Side-chain replacements in a nanobody against a Bacillaceae post-transcriptional regulator

The target is a post-transcriptional regulator from Bacillaceae, with the sequence: MALVKQVEDWKSSILMVLDSKVEELILMDYDNATREIVWNCLVEKVWKGNPEKRLFQIVEDILHLSASKYMSYLTMQSYQNEDLMASITAISEMNEVK

The starting nanobody, numbered sequentially rather than by an antibody scheme, is: QVQLVESGGGLVQPGGRLRLSCAASGFTSGIQYNQWYRQSPGTERELVAAITGDGESTDYGDSVKGRFTISRDNAKTTVYLEMNSLKPEDTATYYCSAVASYGEYWGRGTQVTVSS

Here is the predicted structure of the unmutated complex.
Amino acid sequence: MALVKQVEDWKSSILMVLDSKVEELILMDYDNATREIVWNCLVEKVWKGNPEKRLFQIVEDILHLSASKYMSYLTMQSYQNEDLMASITAISEMNEVK
Amino acid sequence: QVQLVESGGGLVQPGGRLRLSCAASGFTSGIQYNQWYRQSPGTERELVAAITGDGESTDYGDSVKGRFTISRDNAKTTVYLEMNSLKPEDTATYYCSAVASYGEYWGRGTQVTVSS
């Protein structure tokens, strides 16, 4: 019977595989790539949650993460952060009431 | 230079056994993950076995589970595939791979032929 775990439970076993992807992205001029950003990209864009996977499937998903999908994720995160900061600024300005 | 060299392939009769080796050299960082794949002419490549760099986790293709065993010798930076109860269907070119800094690296392959 193949060993199957949720992707979150595999994370500690494959941290250095994540680092390999991070180094690849940095080599492709994505200078801000980190283990955390790549992991969150996989969770949100590839796995869309915390499914059960076999070891080789998780590694394939990491290695096959494209630069375009990674960049798309960064762009989405940038918009979300700007929206949050705009909302915080708007609330702060309302509280000051001119 | 980075290099992966497979050895141990050959011709064997059904029910026989072989041991493949994959020797790694030229890597400046640790190897994080190793796999064996195989491919027959006209087919997609197929996972045979996988092992993490610390040796703690393994996985096997469904068609070989229970017959093949992957292991590693970190002192020699070598990965092994013990193949038992070989069948004609196991005939293929076997490739090893390693994940290290900047991605995945591949060997040239070694031929395994299982035939009477």

All structures and binding effects described here are computed predictions, not experimental measurements.

Round 1 makes the replacement D59I in CDR2, which is predicted to diminish binding greatly. In the starting design, which is the baseline, Asp59 forms a salt bridge with target Arg54, packs against Arg54 and Leu55, and hydrogen-bonds to the backbone of Leu55 and Phe56. The variant cannot be placed reliably on the target, probably because isoleucine offers neither a charge nor a hydrogen-bond acceptor.

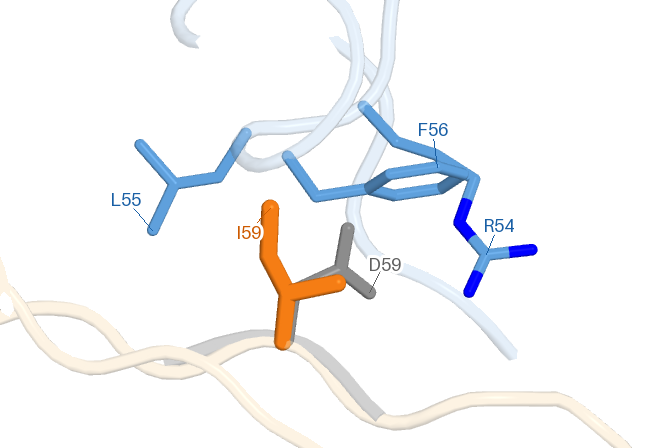
D59I overlaid on the baseline pose near target Arg54, Leu55 and Phe56, with the old side chain gray, the new one orange and target residues blue. The close-ups each come from a single predicted structure, whose polar contacts are dashed; the discussion ignores those that don't recur across predictions.

Round 2 combines Y102F and E104S in CDR3, and predicted affinity decreases sharply. Baseline Tyr102 lies against target Glu23 and Leu27, while Glu104 rests on Leu63. The pair removes the tyrosine hydroxyl and shortens the side chain that reaches Leu63. No dependable complex emerges, so the loss cannot be assigned to either replacement.

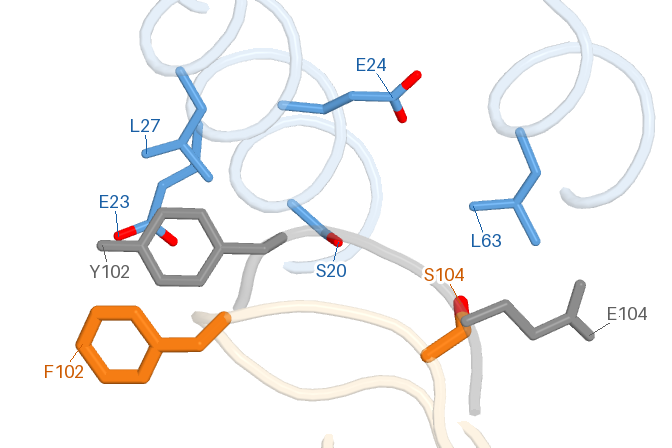
Y102F and E104S with target Glu23, Leu27 and Leu63.

In round 3, Y33W in CDR1 together with Y102D in CDR3 is predicted to be strongly deleterious. The nanobody's Tyr33 covers a hydrophobic patch formed by target Val17, Leu55 and Val59. Tryptophan may be too large there, and aspartate at 102 would put a negative charge beside target Glu23. The variant's position is too uncertain to check either idea.

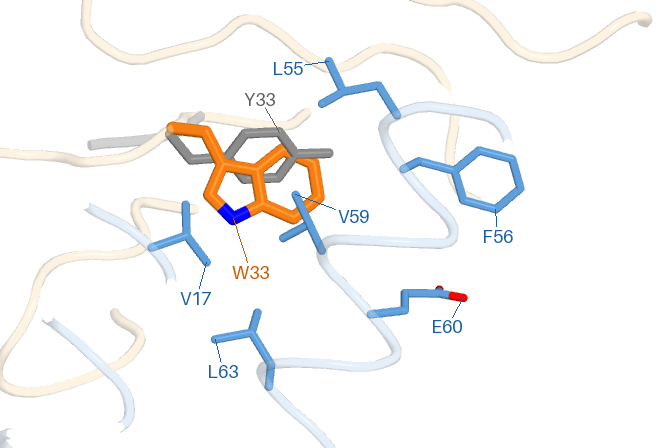
Y33W overlaid on the baseline pose near target Val17, Leu55 and Val59.

Round 4 tests Y33R alone, and the modelled interaction gets much weaker. A flexible, charged side chain replaces the ring that sits on target Val17, Leu55 and Val59, and no clear binding mode remains. The likely explanation is that arginine does not reproduce the fit of tyrosine on this nonpolar surface.

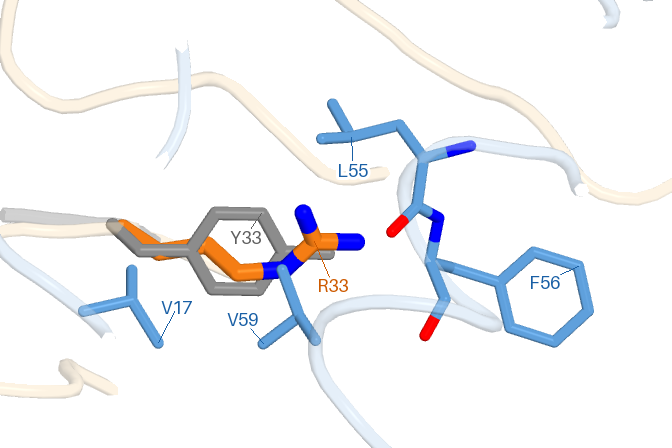
Y33R overlaid on the baseline pose near target Val17, Leu55 and Val59.

S57M, the CDR2 replacement of round 5, is predicted to diminish binding. Baseline Ser57 only grazes target Trp10, Ser13 and Leu55, so it has few contacts to lose. The longer methionine may lack room among these residues, although the variant's placement is too unreliable to show a clash.

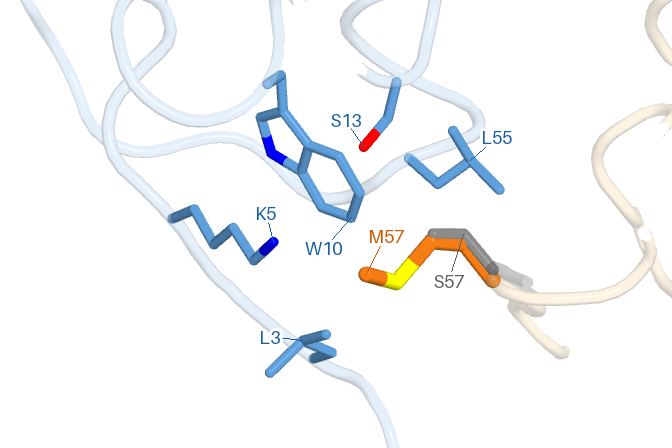
S57M with target Trp10, Ser13 and Leu55.

Round 6 pairs Y33H with Y102H and is predicted to be highly damaging. Histidine keeps an aromatic ring at both sites, but it is smaller and more polar than tyrosine. It may cover less of target Val17, Leu55 and Val59 from position 33, and less of Leu27 from position 102. The complex is poorly defined, and the two effects cannot be separated.

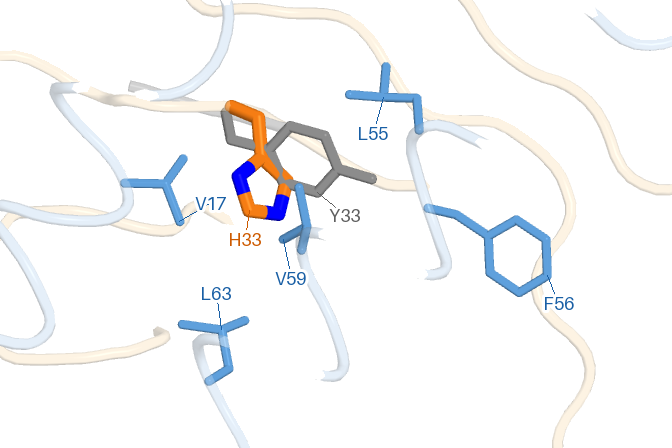
Y33H overlaid on the baseline pose near target Val17, Leu55 and Val59.

With V99G and G103S in CDR3, round 7 brings a large decrease in predicted affinity. In the baseline, Val99 touches target Leu63 and the backbone of Gly103 hydrogen-bonds to target Ser20. Glycine at 99 gives up a nonpolar side chain, while serine at 103 restricts the backbone conformations available. Either could unsettle the loop, and the variant finds no convincing position.

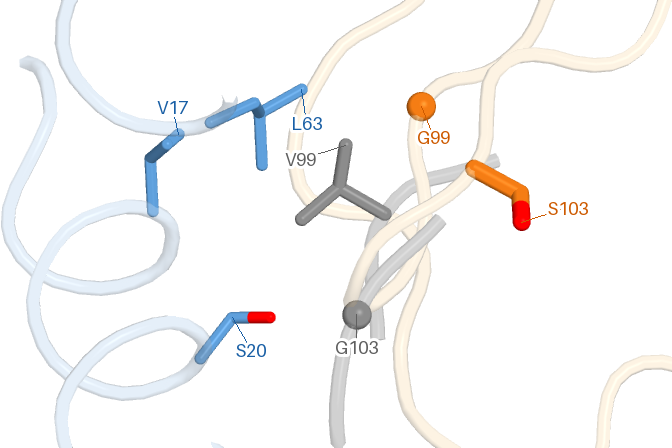
V99G and G103S with target Val17, Ser20 and Leu63.

Round 8 introduces V99A and Y102W, which together are predicted to diminish binding severely. The side chain that meets target Leu63 shrinks, and the ring that meets Glu23 and Leu27 grows. Both sites keep their broad chemical character, which suggests that shape matters at one or both, but there is no trustworthy structure to confirm this.

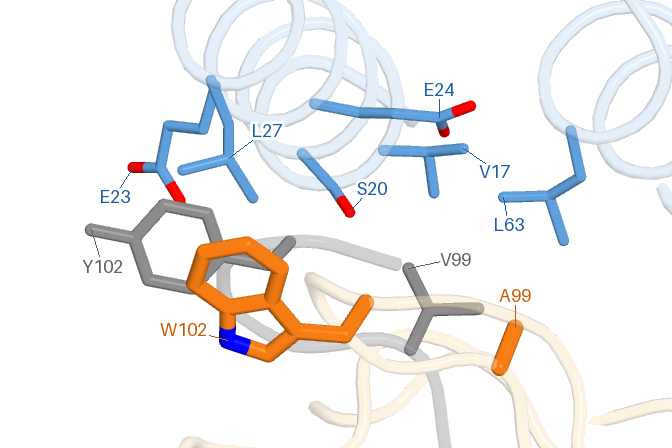
V99A and Y102W with target Glu23, Leu27 and Leu63.

Y33W and V99I are combined in round 9, and the modelled interaction again gets far weaker. Both add bulk against the target's hydrophobic surface, where Tyr33 meets Val17, Leu55 and Val59 and Val99 meets Leu63. Crowding is plausible, though the variant's orientation is unresolved. Y33W is shared with round 3, but neither round isolates it.

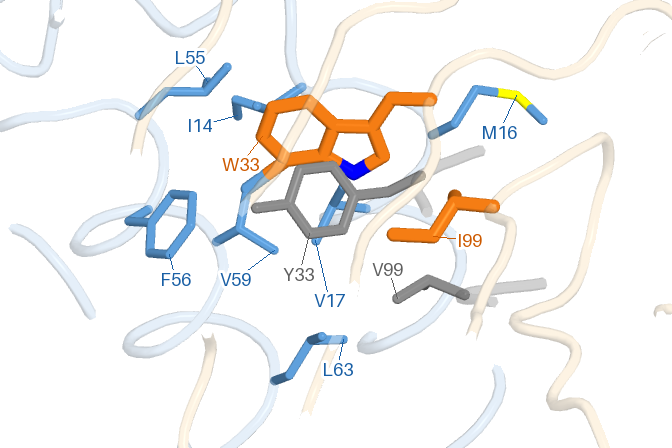
Y33W and V99I with target Val17, Leu55, Val59 and Leu63.

Round 10 makes the conservative replacement D59N, which is predicted to be strongly deleterious. Asparagine is close to aspartate in size and can still form hydrogen bonds, but it cannot make the salt bridge to target Arg54. The loss of a well-defined complex after so small a change points to the importance of the carboxylate itself.

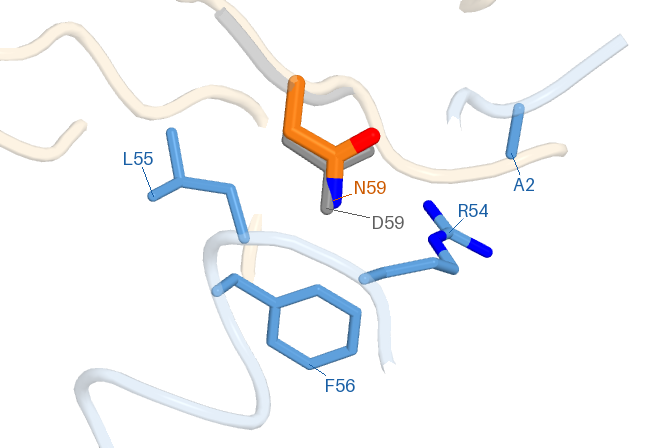
D59N overlaid on the baseline pose near target Arg54, Leu55 and Phe56.

In round 11, V99Y decreases predicted affinity. A large ring with a polar tip replaces the compact valine beside target Leu63, and the new contacts cannot be established. Position 99 directly precedes the CDR3 segment that binds target Ser20 and Glu23, so extra bulk might displace that segment.

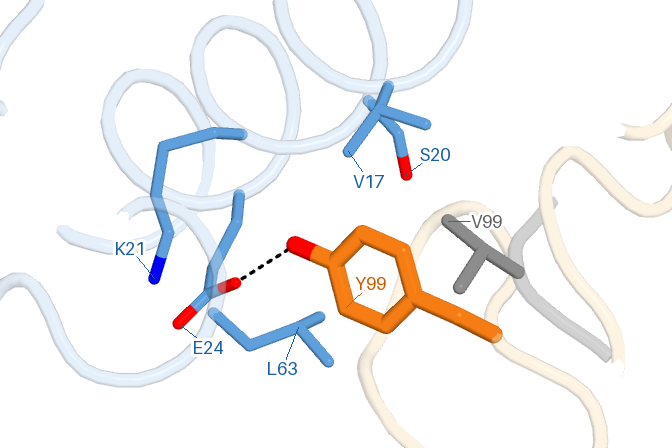
V99Y with target Val17, Ser20 and Leu63.

Round 12 joins Y33R to D59R, a combination predicted to be severely damaging. It removes the ring from the target's hydrophobic patch and puts a positive charge where Asp59 pairs with target Arg54, which would be expected to cause repulsion. No credible complex results. Y33R alone already gives a large predicted loss, so the share of D59R is unknown.

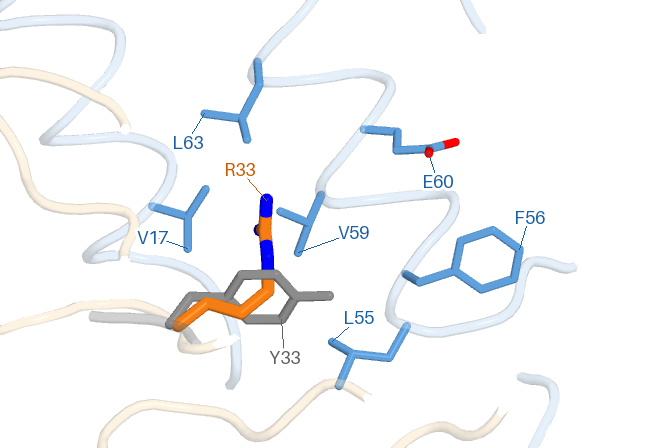
Y33R overlaid on the baseline pose near target Val17, Leu55 and Val59.

Under D59Q, in round 13, the modelled interaction gets much weaker. Glutamine is neutral and longer than aspartate, so it cannot pair ionically with target Arg54 and may overshoot the backbone of Leu55 and Phe56. Its placement is uncertain, but the result agrees with D59I and D59N, which also remove the negative charge.

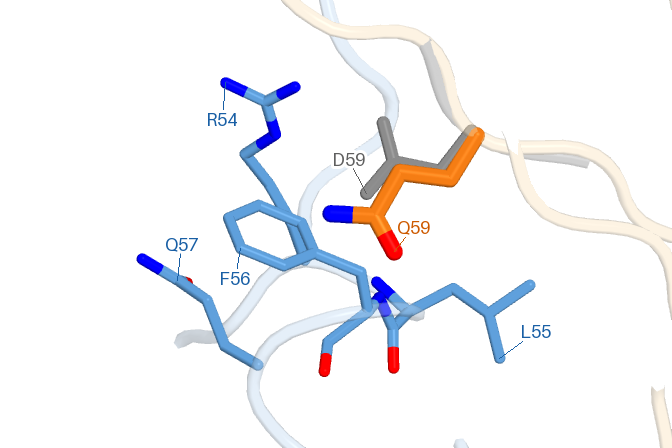
D59Q overlaid on the baseline pose near target Arg54, Leu55 and Phe56.

Round 14 combines Q35R in CDR1 with Y102F and is predicted to be deleterious. Baseline Gln35 only brushes target Phe56, whereas Arg35 forms a salt bridge with target Glu60. Phe102 keeps the packing against Glu23 and Leu27, but Tyr33 loses its contact with Val17. These changes do not clearly explain the decline, though they show that a new salt bridge need not improve a design. The starting design remains the baseline.

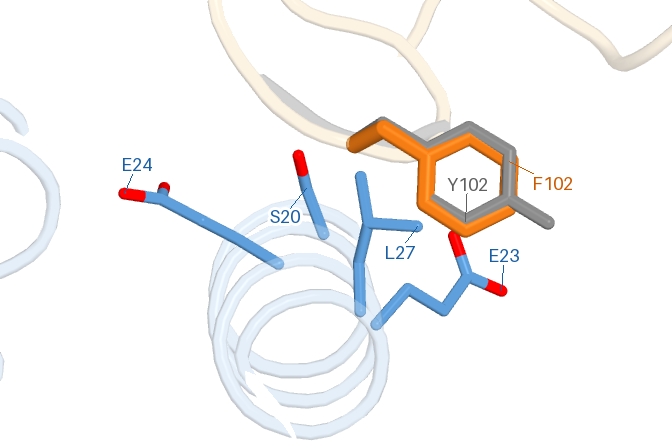
Y102F with target Glu23, Glu24 and Leu27.

Round 15 makes T52I in CDR2, which is predicted to boost binding. Thr52 packs against target Leu55, and Ile52 keeps that contact while also reaching Ile14. Exchanging a hydroxyl for more hydrocarbon probably suits these aliphatic neighbours. Elsewhere, Val99 gains contact with target Met16 and Val17, and the Tyr102 backbone hydrogen-bonds to Glu23. Tyr33 parts from Val17 here too, so that loss does not by itself make a design worse. T52I enters the baseline.

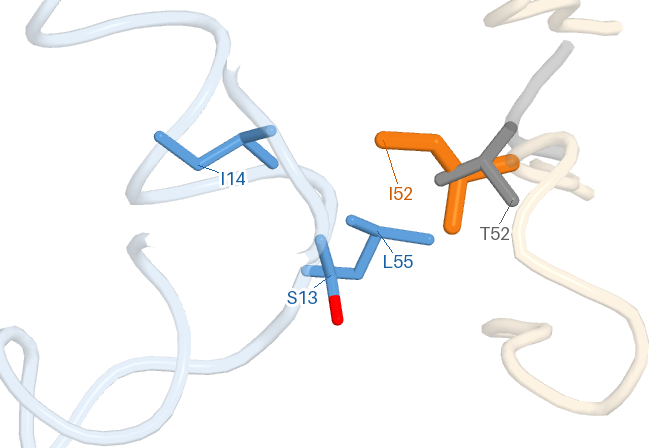
T52I with target Ser13, Ile14 and Leu55.

Round 16 adds Q32A in CDR1 and Y102F, and predicted affinity increases. Ala32 touches target Met16 as Gln32 does, and Phe102 retains both the packing on Glu23 and Leu27 and the backbone hydrogen bond to Glu23. Val99 gives up its contacts with Met16 and Val17. Shedding polar groups beside nonpolar target residues may help, but the contacts do not account for the gain, and neither replacement is tested alone. Both are carried into the baseline.

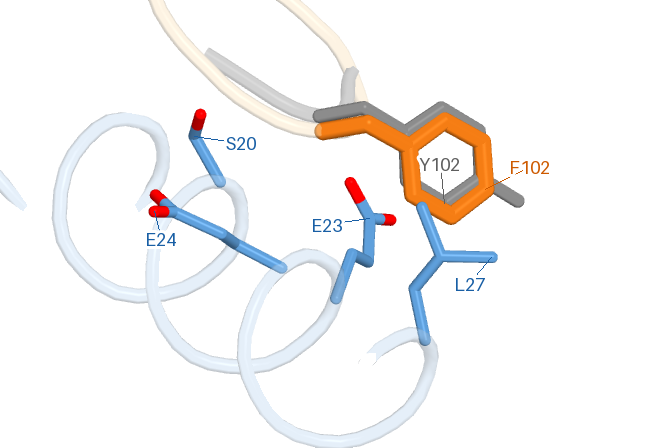
Y102F with target Glu23, Glu24 and Leu27.

In round 17, S57A and V99L are together predicted to diminish binding greatly. Ser57, which in the current baseline packs against target Trp10, becomes an alanine that only skims Trp10, Ser13 and Leu55. Leu99 extends the valine's contact with Leu63 to include Val17 and Ser20. However, the rest of CDR3 loses the Gly103 backbone hydrogen bond to Ser20, the Glu104 contact with Leu63 and the Phe102 packing on Glu23.

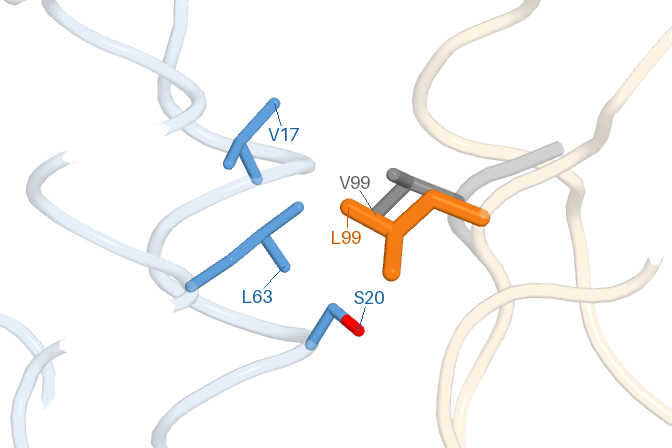
V99L with target Val17, Ser20 and Leu63.

Round 18 tests V99L alone, and it is predicted to be strongly damaging. Leu99 again reaches target Val17, Ser20 and Leu63, while Gly103 loses its hydrogen bond to Ser20 and Glu104 leaves Leu63. The longer side chain appears to gain contacts by displacing its neighbours in the loop. V99L is therefore enough to produce a large predicted loss without S57A, and the baseline keeps Val99.

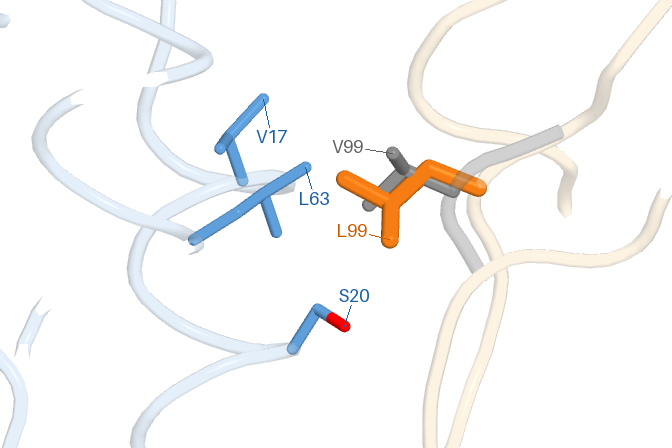
V99L with target Val17, Ser20 and Leu63.

The best design overall is the round 16 baseline, which carries Q32A, T52I and Y102F. Its predicted binding is far better than that of the starting nanobody, although the modelled interface is only moderately confident. Its sequence is: QVQLVESGGGLVQPGGRLRLSCAASGFTSGIAYNQWYRQSPGTERELVAAIIGDGESTDYGDSVKGRFTISRDNAKTTVYLEMNSLKPEDTATYYCSAVASFGEYWGRGTQVTVSS

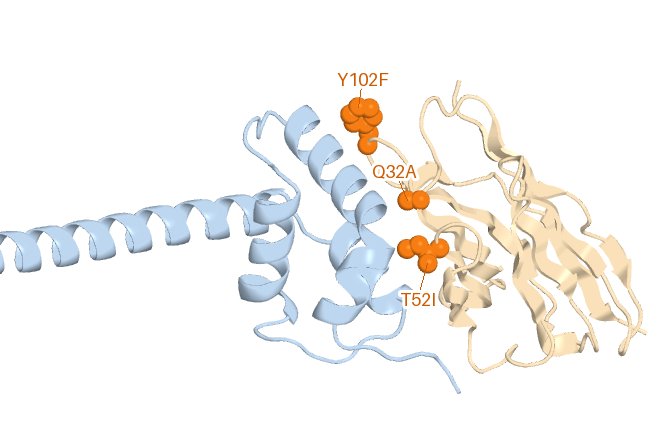
The whole final complex, with the target pale blue, the nanobody pale orange and the side chains changed by Q32A, T52I and Y102F as orange spheres.

The predictions favor a binder that meets target Arg54 with negative charge and covers the adjoining helical surface with well-fitted nonpolar groups. Asp59 pairs with Arg54 and hydrogen-bonds to the Phe56 backbone, supported by the Asp62 salt bridge and the Tyr60 backbone hydrogen bond to Arg54. On the hydrophobic surface, the favored arrangement has Tyr33 on target Leu55 and Val59, Leu47 on Phe56, and the aliphatic Ile52 on Ile14 and Leu55. Small side chains serve at the edges, with Ala32 on target Met16 and Ser57 on Trp10.

In CDR3, the predictions favor a compact valine at 99 beside target Leu63 and a phenyl ring at 102 against Glu23 and Leu27. The surrounding loop is best left intact, with the Ala100 and Gly103 backbones bonded to target Ser20, Ser101 bonded to Glu23, and Glu104 on Leu63. The predictions argue against removing the charge at 59, replacing Tyr33, placing methionine at 57 or enlarging residue 99, where added contacts can cost the loop its existing ones.